The target is a DUF2922 domain-containing protein from Sporolactobacillus.

Target sequence: MKRLNLVFLNQQGKSVTLTLNDPVEPADPAAIKAAMAEIVTQNVFISTGGELTQAKSARISENITTPISIA

Starting antibody Fv, numbered sequentially along each chain: VH: QVQLVESGGGLVKPGGSLRLSCAASGFKLSFLEMNWVRQAPGKGLEWVGRIYFFSPGDTTDHAAPVKGRFAISRDDSENTLYLQMNSLKTEDTAVYYCTTTWFIKTDDHVYSKEVWGQGTMVTVSS VL: DIQMTQSPSSLSASVGDRVTITCRAGQSIDDNLNWYQQKPGKAPKLLIYASSTLQSGVPSRFSGSGSGTDFTLTISSLQREDFATYYCQQYYSRLSFGGGTKVEIK

All structures and effects on binding described here are inferred by computation, and none has been observed experimentally.

The first mutant combines heavy F103H in CDR-H3 with light Y92T in CDR-L3, and predicted affinity is essentially unchanged. Heavy Phe103 only grazes the target strand from Thr17 to Thr19, and histidine does no more than brush Thr19. Light Thr92 rests against the target's Met1 as the tyrosine did. Neither ring appears to have been doing much, and the starting design remains the incumbent.

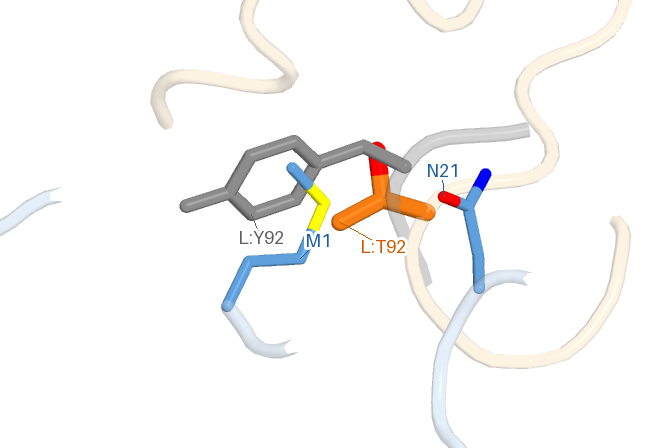
Light Y92T near target Met1 and Asn21, with the old side chain in gray, the new one in orange and target residues in blue. These views use one predicted model apiece and draw its polar contacts as dashes; the text counts only contacts that most of the models share.

With heavy F103I, K105T and T106D, all in CDR-H3, predicted affinity increases, and this mutant becomes the incumbent. Heavy Ile103 forms a backbone hydrogen bond with target Thr19, while heavy Thr105 keeps the one that lysine made with target Thr17. Both new residues are beta-branched, which generally suits an extended chain lying alongside a strand. Heavy Thr106 leaned on target Val16, whereas the aspartate reaches Ser47 and Thr48 and hydrogen bonds to both the side chain and backbone of Thr48. Heavy His109 loses its own contact with that threonine. The gain cannot yet be divided among the swaps.

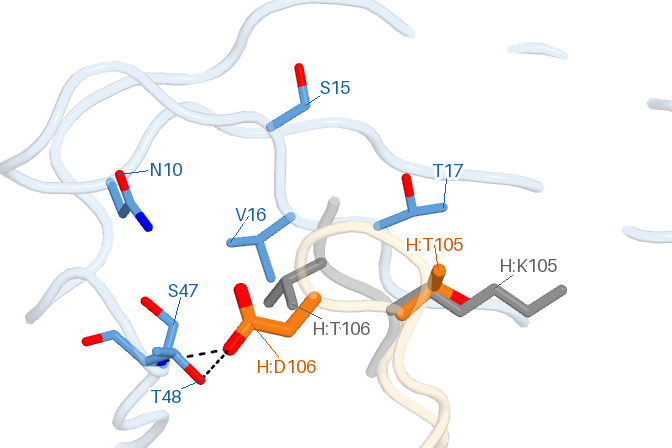
Heavy T106D and K105T, with target Val16, Thr17, Ser47 and Thr48.

Heavy S55D in CDR-H2, paired with light Y92A, gives a better predicted binder, and both swaps are kept. Heavy Ser55 had no stable partner, but the aspartate lies against target Val24. Light Tyr92, which in the incumbent touched target Met1 and hydrogen bonded to its backbone, gives way to an alanine that hardly reaches it. Heavy Phe53 also picks up target Leu4 and Pro23, while heavy Glu33 comes close to the like-charged target Asp22. A better seating of CDR-H2 may outweigh the losses, though neither swap is tested alone.

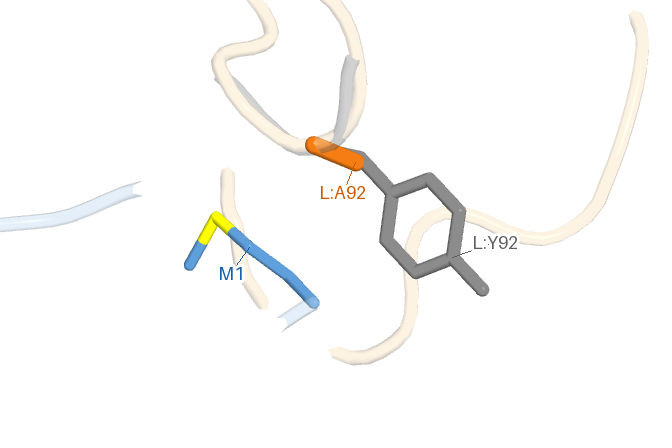
Light Y92A beside target Met1, with the old binder overlaid on the new pose.

Next is heavy I104R in CDR-H3, and predicted affinity decreases sharply. The isoleucine sat against target Phe45, a natural hydrophobic pairing. Arginine makes a backbone hydrogen bond with target Thr19 but gives up Phe45 and brings its positive charge near target Arg3. The pose shifts, and heavy Phe53 leaves target Leu4 and Pro23. Trading a nonpolar contact for repulsion is the likely cost, so heavy Ile104 stays.

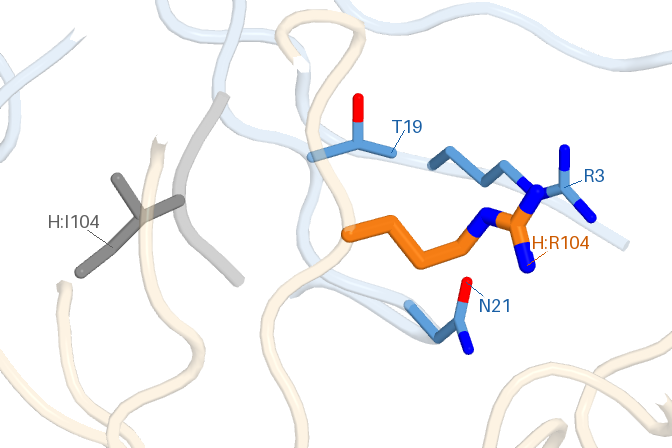
Heavy I104R with target Arg3, Thr19 and Asn21, the old binder superposed on the new pose.

The mutant carrying heavy R50P in CDR-H2 with light D31V and N32S in CDR-L1 is a much poorer predicted binder. Heavy Arg50 formed a salt bridge with target Asp22, and light Asp31 formed another with target Arg3. Neither proline nor valine finds a lasting contact. Light Ser32 preserves the asparagine's hydrogen bond to target Arg3 but not its contact with Met1. The lost charge pairs are the obvious suspects, although proline could also disturb the antibody's own strand. None of these swaps is kept.

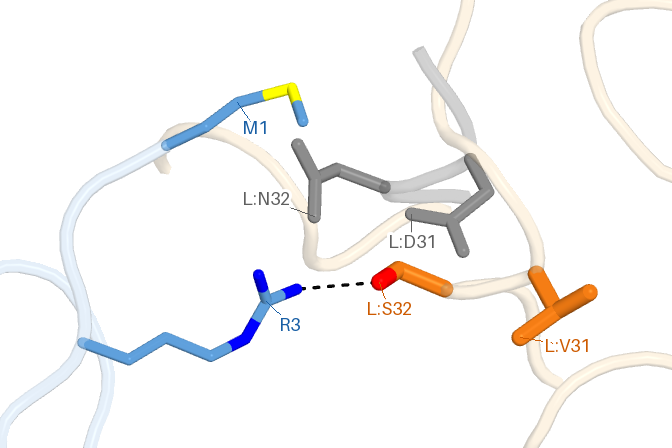
Light N32S and D31V, with target Met1 and Arg3.

When heavy D106N is tried alone, predicted affinity decreases. Asparagine has nearly the shape of aspartate, yet it leaves target Ser47 and Thr48 and hydrogen bonds to the backbone of Thr17 instead, in a shifted pose. This suggests that the site around Thr48 prefers a carboxylate, whose oxygens can both accept hydrogen bonds, to a neutral amide. The incumbent stands.

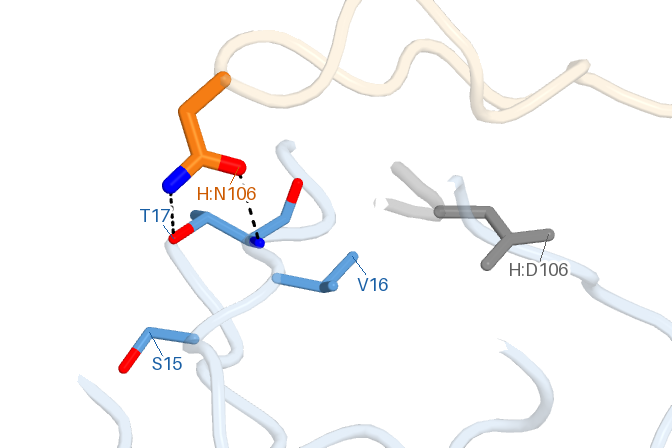
Heavy D106N with target Ser15, Val16 and Thr17, the old binder overlaid on the new pose.

Heavy D106T, which restores the starting residue, also yields a poorer predicted binder. Threonine settles back against target Val16, and the hydrogen bonds to Thr48 disappear. Heavy His109 regains its contact with target Thr48, evidently without making up the difference. Because this reversal isolates one of the earlier CDR-H3 swaps, it shows that the aspartate contributes in its own right, and heavy Asp106 is retained.

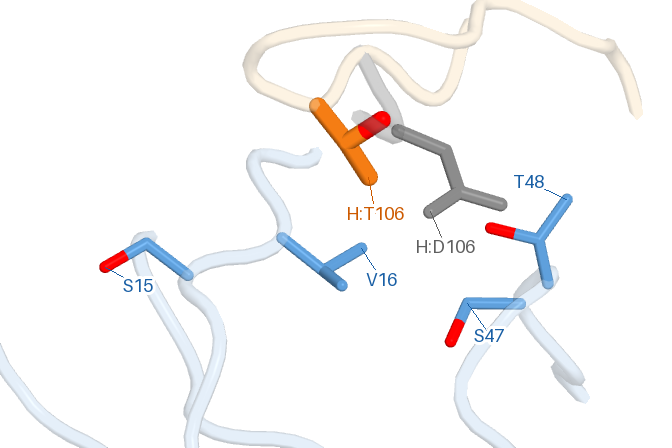
Heavy D106T among target Ser15, Val16, Ser47 and Thr48.

Heavy L32V shortens a CDR-H1 side chain, and predicted affinity decreases. Leucine only skims target Leu20, and valine has no consistent target contact at all. Elsewhere, heavy Phe53 loses target Pro23 and light Tyr91 loses target Met1. So faint a direct contact hardly explains the result; the leucine may help support the surrounding loops. It stays in place.

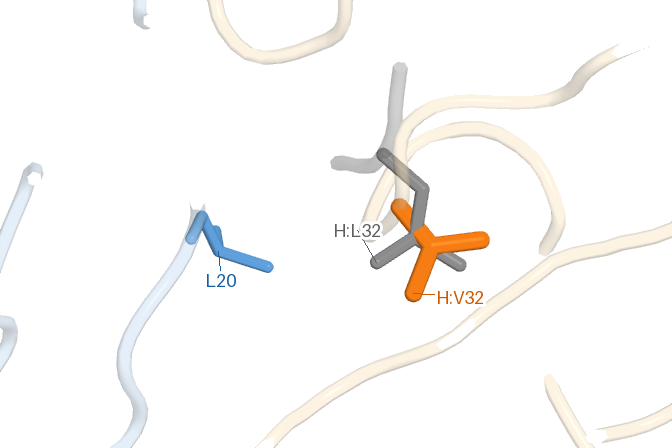
Heavy L32V beside target Leu20.

Heavy F27W, in the same loop, makes a better predicted binder and the new incumbent. Phenylalanine reached only target Val44. The larger indole keeps that contact and extends to Leu18 on the target's strand and Ile39 on its helix, presumably covering hydrophobic surface that the smaller ring left open. Heavy Trp102 meanwhile exchanges target Phe45 for Leu20.

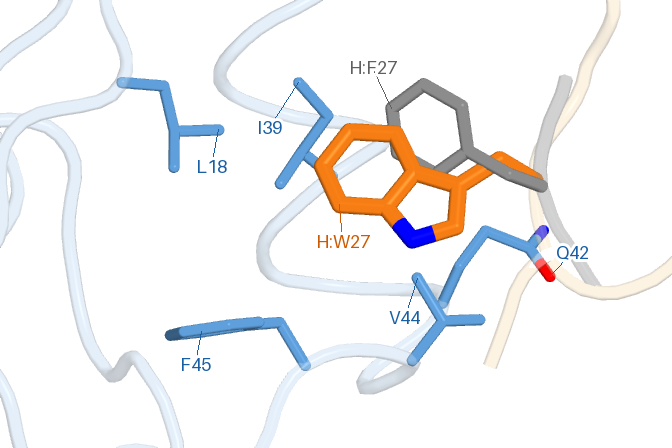
Heavy F27W with target Leu18, Ile39, Gln42, Val44 and Phe45.

With heavy W27G, T105V and D106R together, predicted affinity decreases steeply. Glycine at heavy 27 has no side chain to offer target Leu18, Ile39 and Val44. Heavy Val105 loses the backbone hydrogen bond to target Thr17 and only brushes Thr19. Heavy Arg106 abandons target Ser47 and Thr48 for Asn5 and Thr17, ending up near the like-charged Arg59. The pose shifts, and with so much disrupted no single swap can be blamed. All are discarded.

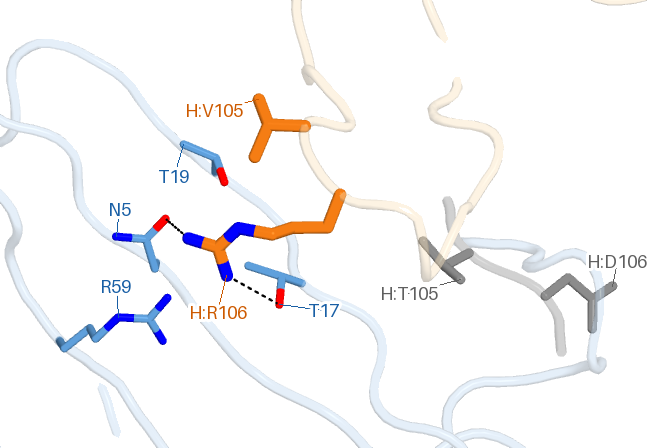
Heavy D106R and T105V with target Asn5, Thr17, Thr19 and Arg59, the old binder superposed on the new pose.

Heavy T101Y places an aromatic ring in CDR-H3, and predicted affinity increases. Threonine scarcely reached target Leu20, whereas tyrosine lies against it, probably burying more of that nonpolar side chain. Around it, heavy Trp102 gains target Thr19 and light Asn32 gains a hydrogen bond to target Asn21, although heavy Trp27 lets go of target Leu18. This mutant takes over as the incumbent.

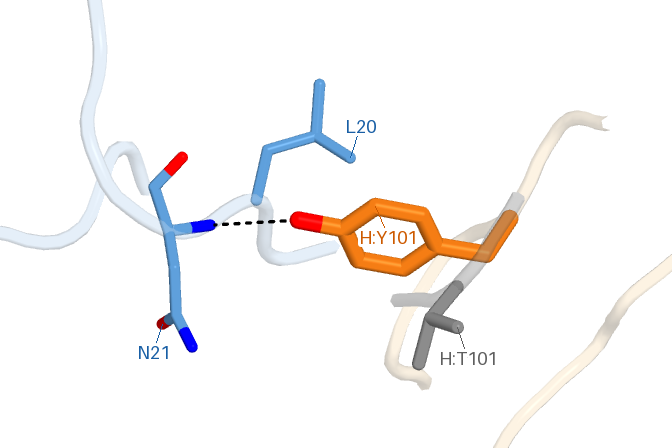
Heavy T101Y with target Leu20 and Asn21.

The heavy Y52L mutant, altered in CDR-H2, is a poorer predicted binder. Leucine keeps the tyrosine's contact with target Val24 and even adds Leu20, so its own contacts do not explain the decline. Its neighbor heavy Phe53, however, loses target Leu20 and Ala35, and heavy Phe31 loses target Glu38. The tyrosine may help hold those rings in position, and it is retained.

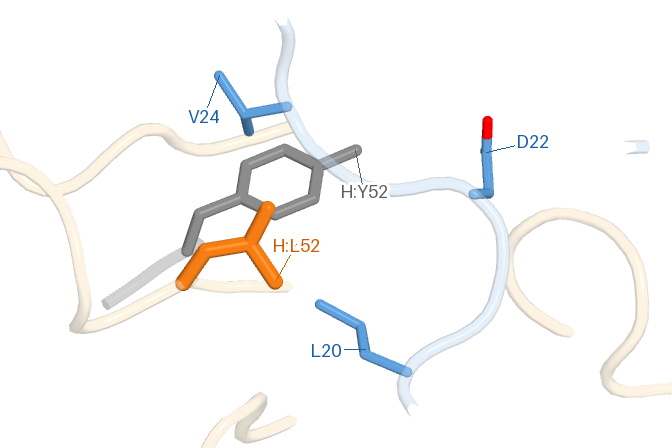
Heavy Y52L with target Leu20, Asp22 and Val24.

Combining heavy W27F and K28R in CDR-H1 with light S93R in CDR-L3 produces a far poorer predicted binder. Heavy Trp27 now lies against target Val44 and Phe45, but phenylalanine only grazes Gln42 and Val44. Heavy Arg28 stays with target Gln42 and forms a backbone hydrogen bond there, yet loses the lysine's salt bridge to Glu38. Light Arg93 makes a salt bridge to target Asp22, which serine hardly reached. The losses in CDR-H1 seem to outweigh that new pairing, and the incumbent is unchanged.

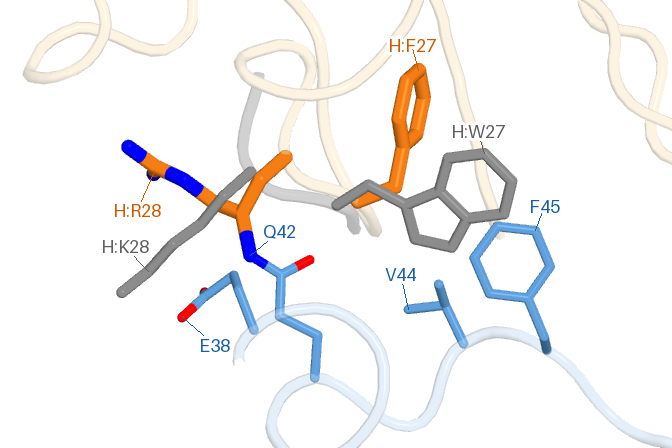
Heavy K28R and W27F, with target Glu38, Gln42, Val44 and Phe45.

Light S93R appears again, this time with heavy F31L in CDR-H1, and predicted affinity increases. Heavy Leu31 keeps the phenylalanine's contacts with Ala35, Glu38 and Ile39 on the target helix and gives up Gln42. Heavy Trp27 regains target Ile39, perhaps because a smaller neighbor leaves it room. Light Arg93 makes only a glancing contact with target Asp22 here, so a salt bridge does not account for the gain. Both swaps enter the incumbent, with their separate contributions unknown.

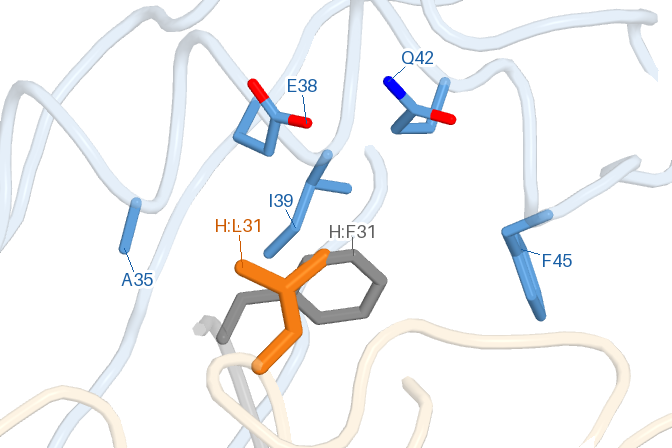
Heavy F31L with target Ala35, Glu38, Ile39, Gln42 and Phe45.

For heavy W27F together with Y52H, predicted affinity decreases. Heavy Phe27 holds target Val44 but not Ile39, and heavy His52 holds target Val24 but not Pro23, which the tyrosine had reached. Heavy Phe53 also slips off target Leu4 and Leu6, and heavy Tyr101 off Leu20. Each smaller ring covers less of the target, in keeping with the earlier preference for tryptophan at heavy 27. Neither swap is adopted.

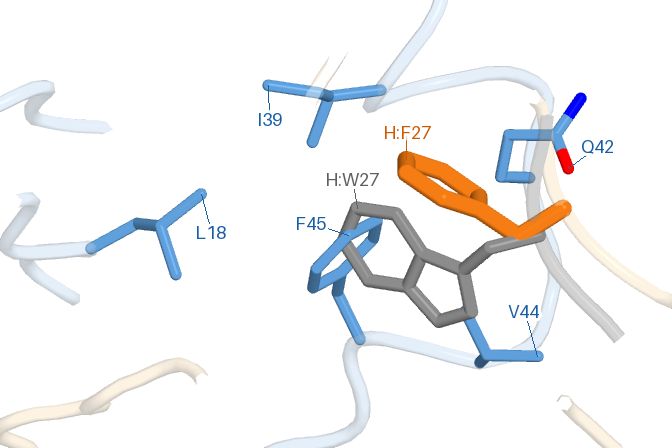
Heavy W27F with target Leu18, Ile39, Gln42, Val44 and Phe45.

Heavy Y52I and Y101L replace two tyrosines with aliphatic residues, and the mutant is a much poorer predicted binder. Heavy Ile52 only skims target Leu20 and Val24, where tyrosine rested on Pro23 and Val24. Heavy Leu101 has no persistent contact, losing both target Leu20 and the tyrosine's hydrogen bond to the backbone of Asn21. Farther away, heavy Trp27 comes off target Ile39 and Val44. Hydrophobicity alone seems insufficient at these positions, and both tyrosines stay.

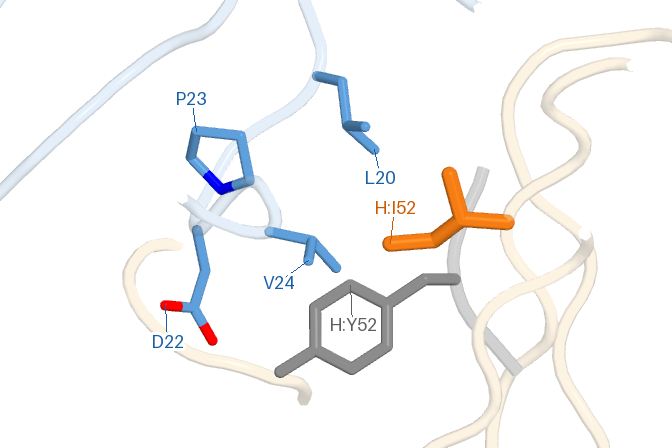
Heavy Y52I with target Leu20, Asp22, Pro23 and Val24.

Heavy E33D trims a methylene from a CDR-H1 side chain, and predicted affinity decreases markedly. Glutamate lay at the fringe of target Leu20 and Asn21, whereas aspartate presses on Leu20. Heavy Tyr101 then loses both Leu20 and its hydrogen bond to the Asn21 backbone. New hydrogen bonds from heavy Arg50 and a salt bridge from light Arg93 to target Asp22 do not compensate. A plausible reading is that the shorter side chain puts its charge against a nonpolar surface and unseats the tyrosine. Heavy Glu33 is kept.

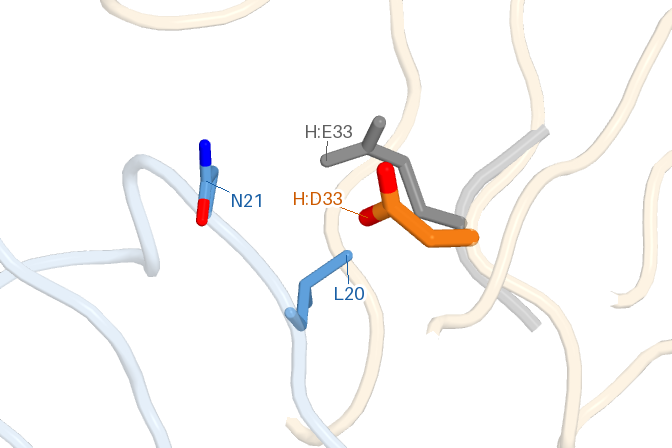
Heavy E33D with target Leu20 and Asn21.

The best design overall is the incumbent formed by heavy F31L with light S93R. It carries heavy F27W, F31L, S55D, T101Y, F103I, K105T and T106D, along with light Y92A and S93R. It is a far better predicted binder than the starting antibody, and its interface is modelled with confidence.

Final sequence: VH: QVQLVESGGGLVKPGGSLRLSCAASGWKLSLLEMNWVRQAPGKGLEWVGRIYFFDPGDTTDHAAPVKGRFAISRDDSENTLYLQMNSLKTEDTAVYYCTTYWIITDDDHVYSKEVWGQGTMVTVSS VL: DIQMTQSPSSLSASVGDRVTITCRAGQSIDDNLNWYQQKPGKAPKLLIYASSTLQSGVPSRFSGSGSGTDFTLTISSLQREDFATYYCQQYARRLSFGGGTKVEIK

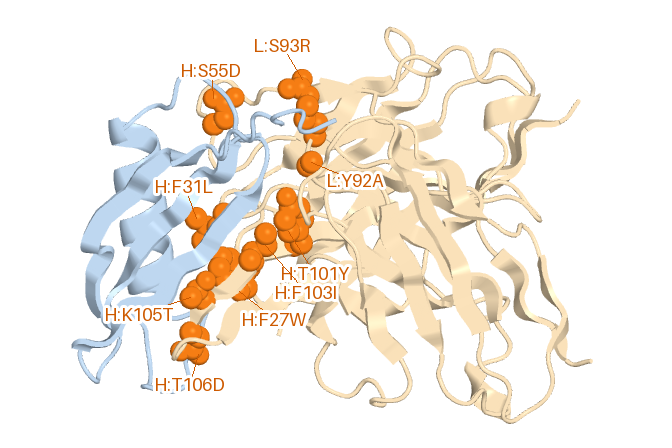
The whole final complex, with the target in pale blue, the binder in pale orange and side chains that differ from the start as orange spheres.

The predictions favor a binder that covers this target's hydrophobic surface with well-fitted side chains. Tryptophan at heavy 27 reaches target Ile39 and Val44, with heavy Leu31 beside it on the helix. Heavy Phe53 and Trp102 cover target Leu6 and Leu20, and heavy Ile104 meets Leu18 and Phe45. Tyrosine is preferred at heavy 52, against target Pro23 and Val24, and at heavy 101, against Leu20 and the Asn21 backbone. Alongside these, heavy Ile103 and Thr105 pair with the target strand through backbone hydrogen bonds to Thr19 and Thr17.

Around that core, the favored design has aspartate at heavy 106 for target Thr48, and opposite charges facing each other: heavy Lys28 with target Glu38, heavy Arg50 with target Asp22, and light Asp31 with target Arg3. Those salt bridges were removed only alongside other changes, so their individual worth is uncertain. The predictions disfavor arginine at heavy 104, neutral replacements at heavy 106, and smaller side chains at heavy 27, 52 and 101. They also argue against shortening heavy Leu32 or Glu33, which matter more than their faint contacts with the target would suggest.